Interviewer: The target is ribosome-binding factor A from the Parcubacteria group.

Target sequence: MKTTKAEKMREAIRHAAAEFMAEASNRTSLVTVTNVHLAKRGDSATVLITVFPDDKEKEALEFASRQGGALRDFISKRISLQRVPYISFALDVGEKNRQKLDELSNS

Starting binder: NDDKTAQGKKNIKAIELVVLKIDHLMKKNDGKVSDMTKLNLAFFVKKLGLSREKYVRFMKKVLEKERKKLGKYYDLVEKVLLEIMDIVEKLRQ

Co-folded model of the target and the binder:
Amino acid sequence: MKTTKAEKMREAIRHAAAEFMAEASNRTSLVTVTNVHLAKRGDSATVLITVFPDDKEKEALEFASRQGGALRDFISKRISLQRVPYISFALDVGEKNRQKLDELSNS
Amino acid sequence: NDDKTAQGKKNIKAIELVVLKIDHLMKKNDGKVSDMTKLNLAFFVKKLGLSREKYVRFMKKVLEKERKKLGKYYDLVEKVLLEIMDIVEKLRQ
């Protein structure tokens, strides 16, 4: 099966987000990028994260939520994309979170 | 001596966090850790700025401290920690 332009963009964003979050976060918690959900039109992307230990999740998500613009800048400097999508963050809580993201993206 | 400085203590705590995360994942995933997880952890470890020698020294100290908790996963966790440093070194090139 051929890899689509959208799939290549999703993987590029996933890799860049992993590097960015590791560099930008503090040393008291581990933020792991597990997936990226790219909207149908490619104009926005939701970066799914997990946080370890669990008691640092709220703090880490609040931090990540402020980093959308900085991540877009990081991506624009490292990846040749014509237009970098708007970036938001969400916790990866498995199927529940993915179902919610699908609902928002399909509207 | 390195482990007694303020920075050394912070580095040991960071490596402890990595060890505990790997242990957690191995217990949930029948001794397996994904390549994406190793890459995320490698970026985190890279930020510490450690040579391989210092990393291995701190790694062994943490592994011994956590030996009882790690149990049967001790050798697998050590293997993954070394793989992570291999990835870090590639990222530095």

Designer: Every structure and outcome here is a computer prediction, and none is a laboratory measurement.

Interviewer: Weaker or stronger: the binder with F44M?

Designer: Weaker, the prediction says. Phe44, on the binder's second helix, rests against the target's Arg27 and Leu30. With methionine there, the binder has no reliable placement. A flexible chain may be a poor substitute for a flat ring, so the starting design stays the parent.

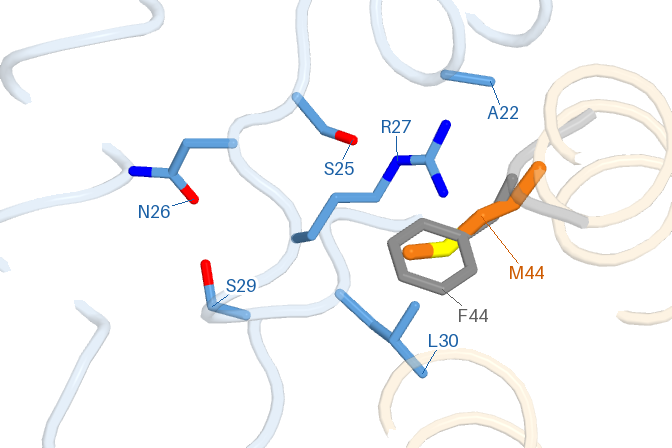
F44M near target Arg27 and Leu30, with the old side chain gray, the new one orange and target residues blue. Dashes in these pictures mark polar contacts in a single prediction; the description keeps to bonds found in a majority of the models.

Interviewer: Do L41Y and F43Y together help or hurt?

Designer: They're predicted to hurt. In the parent, Leu41 touches target Leu30, and Phe43 lies along a target helix at His15, Ala18, Glu19 and Ala22. The candidate's position is uncertain. Added bulk or hydroxyl groups may fit badly, but neither swap can be singled out.

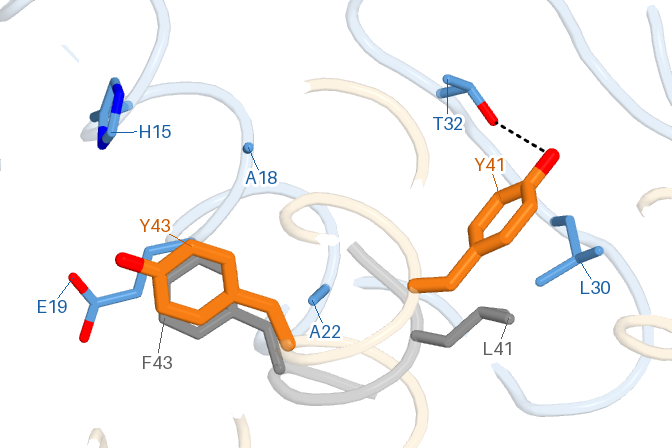
L41Y and F43Y with target His15, Ala18, Glu19, Ala22 and Leu30.

Interviewer: Would F44Y hurt how this binder sticks to the target?

Designer: No, it's expected to help. Tyrosine keeps the ring against target Leu30, trades Arg27 for Ser25 and Asn26, and hydrogen-bonds to the Asn26 backbone. A ring with a polar tip seems to suit this loop, even though binder Asn11 and Leu48 lose contacts with Arg27. This becomes the parent.

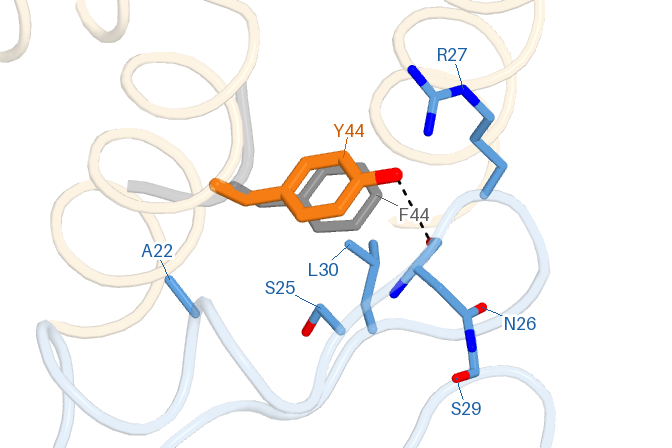
F44Y with target Ser25, Asn26, Arg27 and Leu30.

Interviewer: Is predicted binding lower or higher after K47A?

Designer: Higher. Binder Lys47 hydrogen-bonds to the backbone of target Ala22 and Ser25, whereas alanine simply sits against Glu19. The binder shifts, and its Asn40 gains a hydrogen bond to target Arg14. Perhaps removing a long side chain lets the helix settle better. We carry K47A forward.

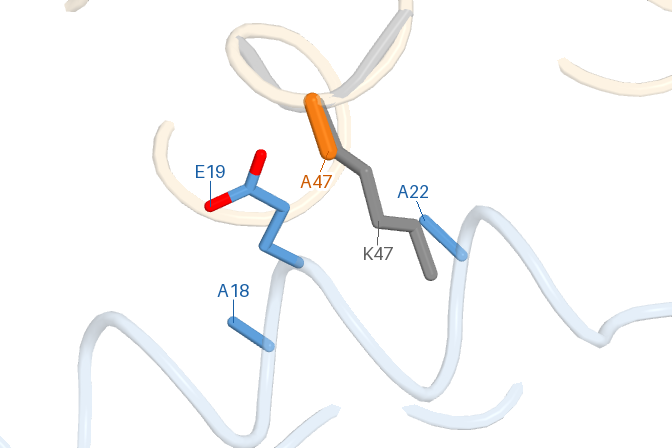
K47A with target Ala18, Glu19 and Ala22, the old binder laid onto the new pose.

Interviewer: Is the binder weaker or stronger with N40L?

Designer: Weaker, as modelled. Binder Asn40 bonds to target Arg14 and touches Thr32 and Thr34 on a strand. Leucine can't make that hydrogen bond and only grazes Thr32, while binder Phe43 loses target His15. This spot appears to want a small polar group, so Asn40 stays.

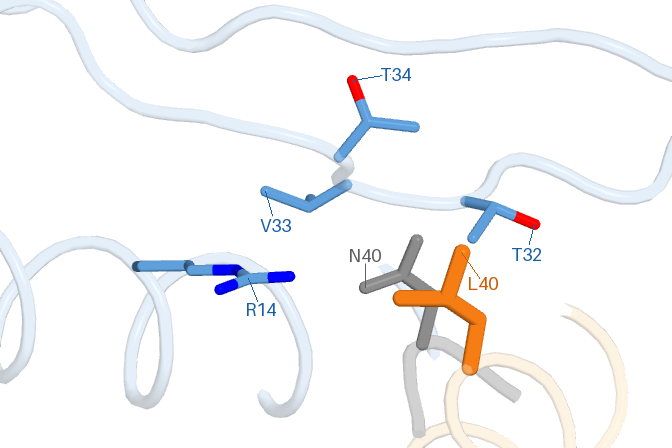
N40L with target Arg14, Thr32, Val33 and Thr34.

Interviewer: Does L48Q help or hurt?

Designer: It hurts badly in the prediction. Binder Leu48 only brushes target Arg27, and glutamine finds no lasting partner. Elsewhere, binder Lys10 and Ala14 lose Arg27, and Asn40 loses its bond to target Arg14. The leucine may help hold the binder's helices in place, since its own contact hardly explains the drop.

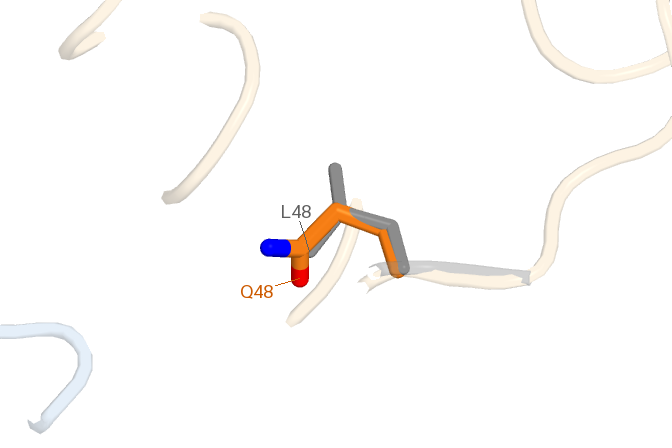
L48Q, the old binder laid onto the new pose, with no target residue close enough to draw.

Interviewer: Would L17R hurt the binder's grip?

Designer: Yes, it's predicted to hurt a great deal. Leu17, on the binder's first helix, nestles against target Arg27, Ser29 and Leu30. With arginine, no dependable complex emerges. A positive charge is probably unwelcome against a hydrophobic leucine and beside another arginine.

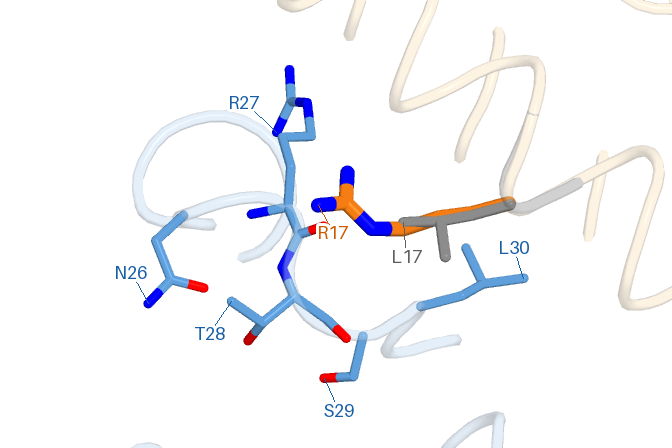
L17R with target Arg27, Ser29 and Leu30, the candidate laid onto the parent's pose.

Interviewer: Is binding lower or higher after L41M?

Designer: Much lower, by the prediction. Binder Leu41 lightly touches target Leu30 and Thr32. Methionine makes fuller contact with Leu30, and binder Lys46 gains a salt bridge to target Glu19. But binder Lys10, Lys13 and Leu17 all lose target Arg27, so the local gain may come at the first helix's expense.

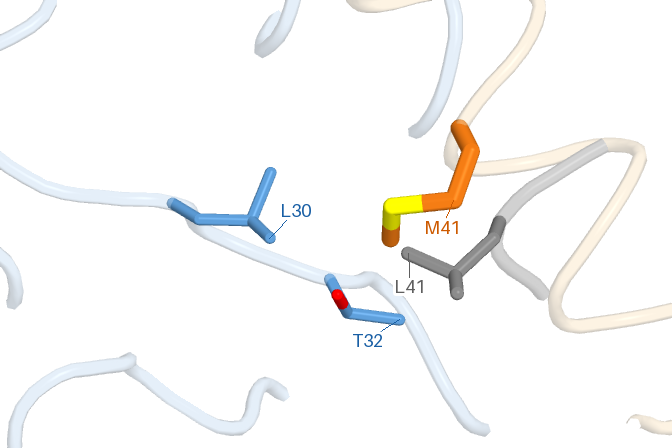
L41M with target Leu30 and Thr32.

Interviewer: Weaker or stronger with L41V?

Designer: Predicted to be far weaker. The shorter valine loses leucine's light touch on target Leu30 and Thr32. That small loss doesn't account for the result, though valine is also less comfortable in a helix. Since methionine fares poorly too, leucine's particular shape seems to matter.

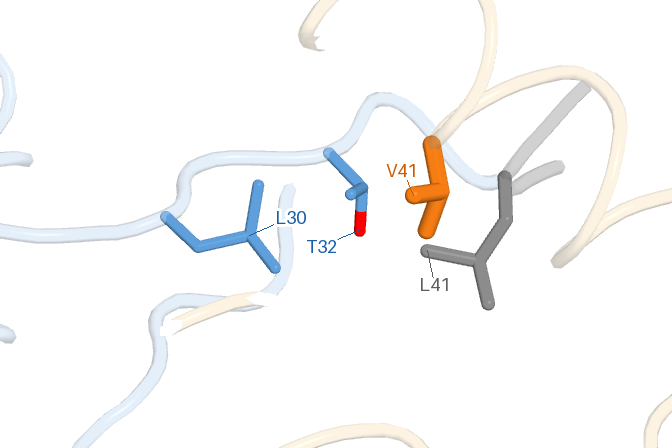
L41V with target Leu30 and Thr32.

Interviewer: Does Y44L help or hurt?

Designer: It's expected to hurt severely. In this parent, Tyr44 lies against target Ala22 and Leu30, and with leucine the binder's placement becomes unreliable. Together with the methionine result, that suggests this position needs an aromatic ring and that hydrophobicity alone isn't enough.

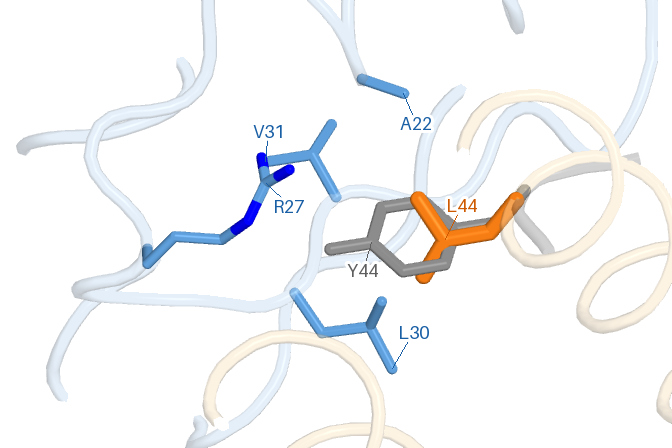
Y44L with target Ala22, Arg27, Leu30 and Val31, the candidate laid onto the parent's pose.

Interviewer: Would K21Y hurt how it sticks?

Designer: No, the prediction says it helps. Lysine and tyrosine at this first-helix position both meet target Leu30 and Phe52, but a ring plausibly covers those hydrophobic side chains better. The binder shifts: its Asn40 bonds to the backbone of target Val33 and its Leu41 meets Leu30, while several contacts with target Arg27 go. This is the new parent.

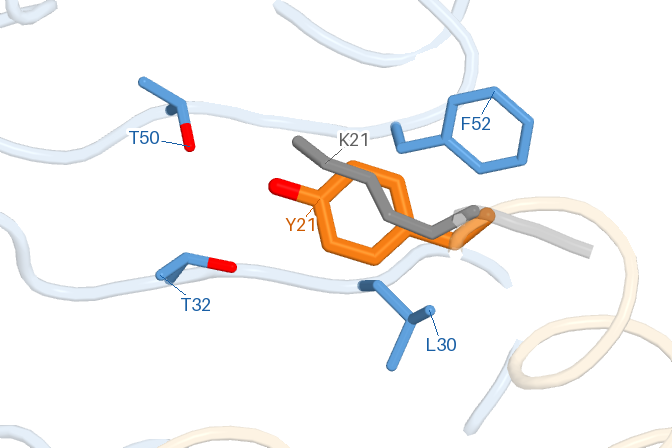
K21Y with target Leu30, Thr32, Thr50 and Phe52.

Interviewer: Is binding lower or higher after L17H with K46M?

Designer: Far lower, as computed. Binder Leu17 now touches target Ser29, Leu30 and Phe52, whereas histidine reaches only Thr28. Methionine at 46 gives up lysine's faint contact with target Glu19 and Glu23. Losing the hydrophobic fit at 17 would agree with the arginine result, but the swaps can't be separated.

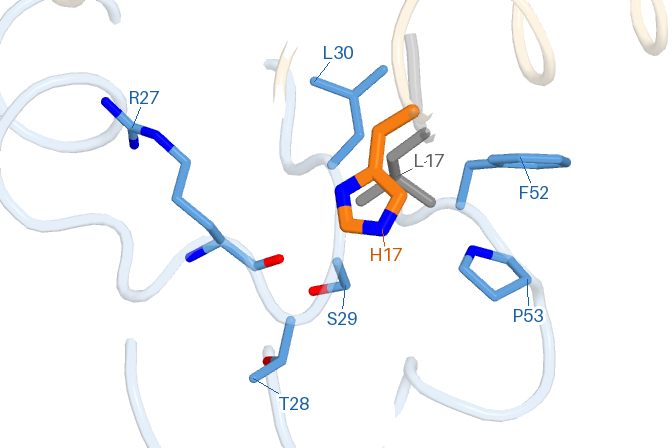
L17H with target Thr28, Ser29, Leu30 and Phe52.

Interviewer: Weaker or stronger: the binder with A14E?

Designer: Neither; the predictions are about level. Binder Ala14 scarcely reaches target Arg27, while glutamate lies against it and forms a salt bridge. Binder Tyr21 also gains a hydrogen bond to target Thr32, but Ala47 and Leu48 lose their contacts with target Glu23 and Arg27. The gains and losses may cancel, and the parent stays.

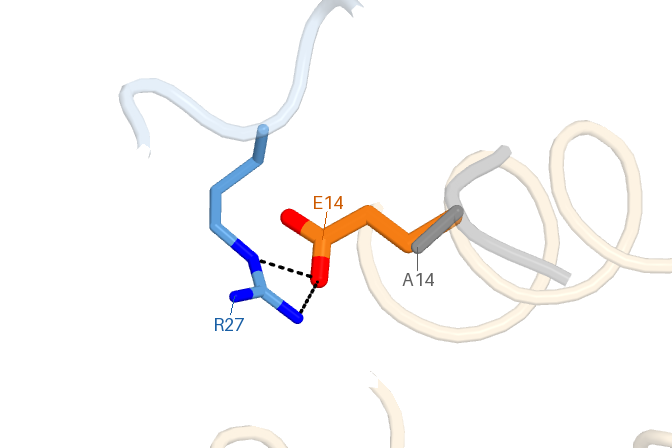
A14E with target Arg27.

Interviewer: Do V18I and A47P help or hurt?

Designer: They're predicted to hurt considerably. Isoleucine at 18 touches target Leu30 more lightly than valine does. Proline at 47 trades alanine's contact with target Glu23 for a glancing one with Arg27, and binder Met36 loses target Thr34. Proline tends to disrupt helices, which makes it the likelier cause, though this pair can't establish that.

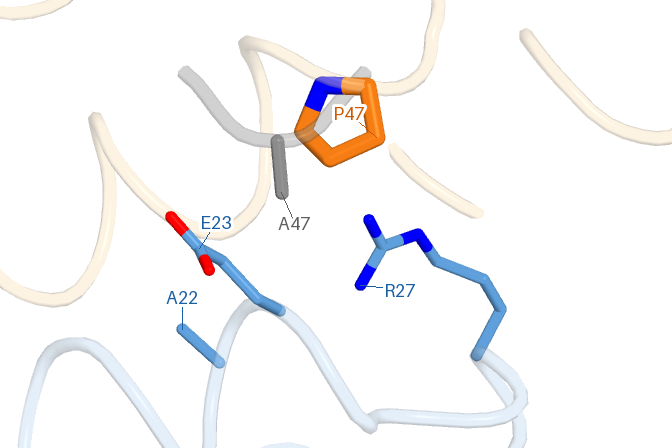
A47P with target Ala22, Glu23 and Arg27.

Interviewer: Would N40Y hurt the binder's hold?

Designer: Yes, heavily, according to the prediction. Binder Asn40 touches target Thr32 and bonds to the Val33 backbone. Tyrosine keeps both, adds a hydrogen bond to Arg14 and reaches Ala18. The contacts look richer, so they don't explain the loss. The ring may just be too large here.

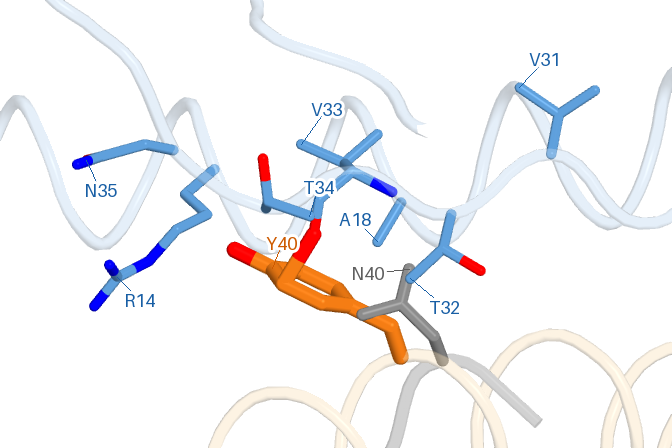
N40Y with target Arg14, Ala18, Thr32 and Val33.

Interviewer: Is binding lower or higher after A14E with V18I?

Designer: Higher, in the prediction. Binder Glu14 again forms a salt bridge with target Arg27, and Ile18, like valine, rests on Leu30. Binder Tyr21 bonds to target Thr32, and Lys28 reaches target Gln99. Since A14E alone makes little difference, the larger isoleucine seems to contribute, though it may depend on the glutamate. Both are kept.

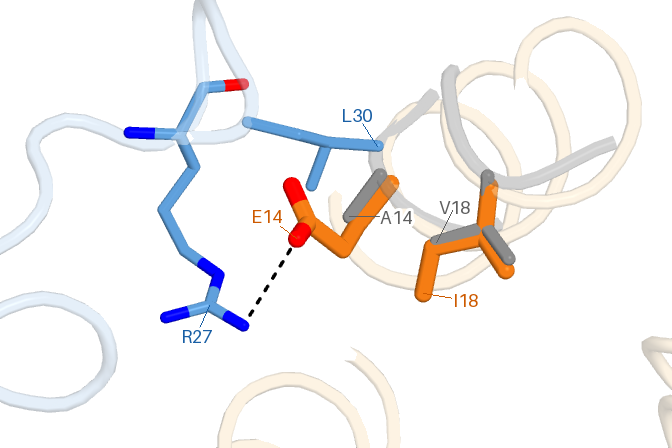
A14E and V18I with target Arg27 and Leu30.

Interviewer: Which design comes out best overall?

Designer: That one, carrying A14E, V18I, K21Y, F44Y and K47A. Its predicted binding is far better than the starting design's, and its interface is modelled with confidence.

Final binder: NDDKTAQGKKNIKEIELIVLYIDHLMKKNDGKVSDMTKLNLAFYVKALGLSREKYVRFMKKVLEKERKKLGKYYDLVEKVLLEIMDIVEKLRQ

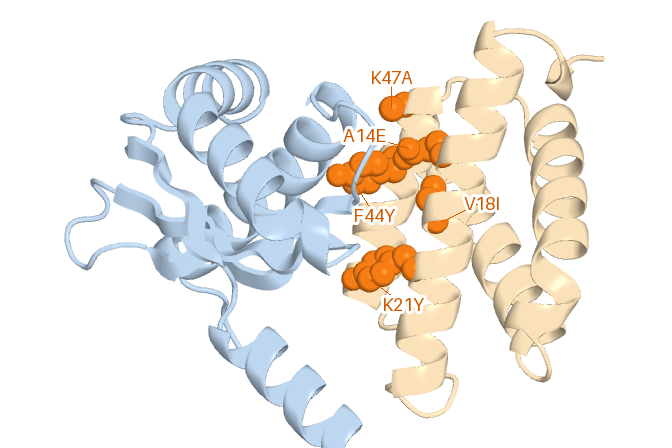
The whole final complex, with the target pale blue, the binder pale orange and side chains that differ from the start as orange spheres.

Interviewer: What does this target want from a binder?

Designer: The predictions favor hydrophobic cover for target Leu30 and Phe52. Binder Leu17 and Tyr21 meet both, with Ile18, Leu41 and Tyr44 also on Leu30, and Leu20 and His24 on Phe52. Position 44 needs a ring, preferably tyrosine, and binder Phe43 covers the target helix around Ala18.

Around that core, they favor a compact asparagine at 40 to bond with the target's Val33 backbone, a small alanine at 47, and leucines at 41 and 48, even where those make little direct contact. Glutamate at 14 pairs with target Arg27, but its predicted benefit appears only alongside Ile18.

They argue against arginine at 17, methionine or leucine at 44, leucine or tyrosine at 40, methionine or valine at 41 and glutamine at 48. Less certainly, they also disfavor histidine at 17 and proline at 47.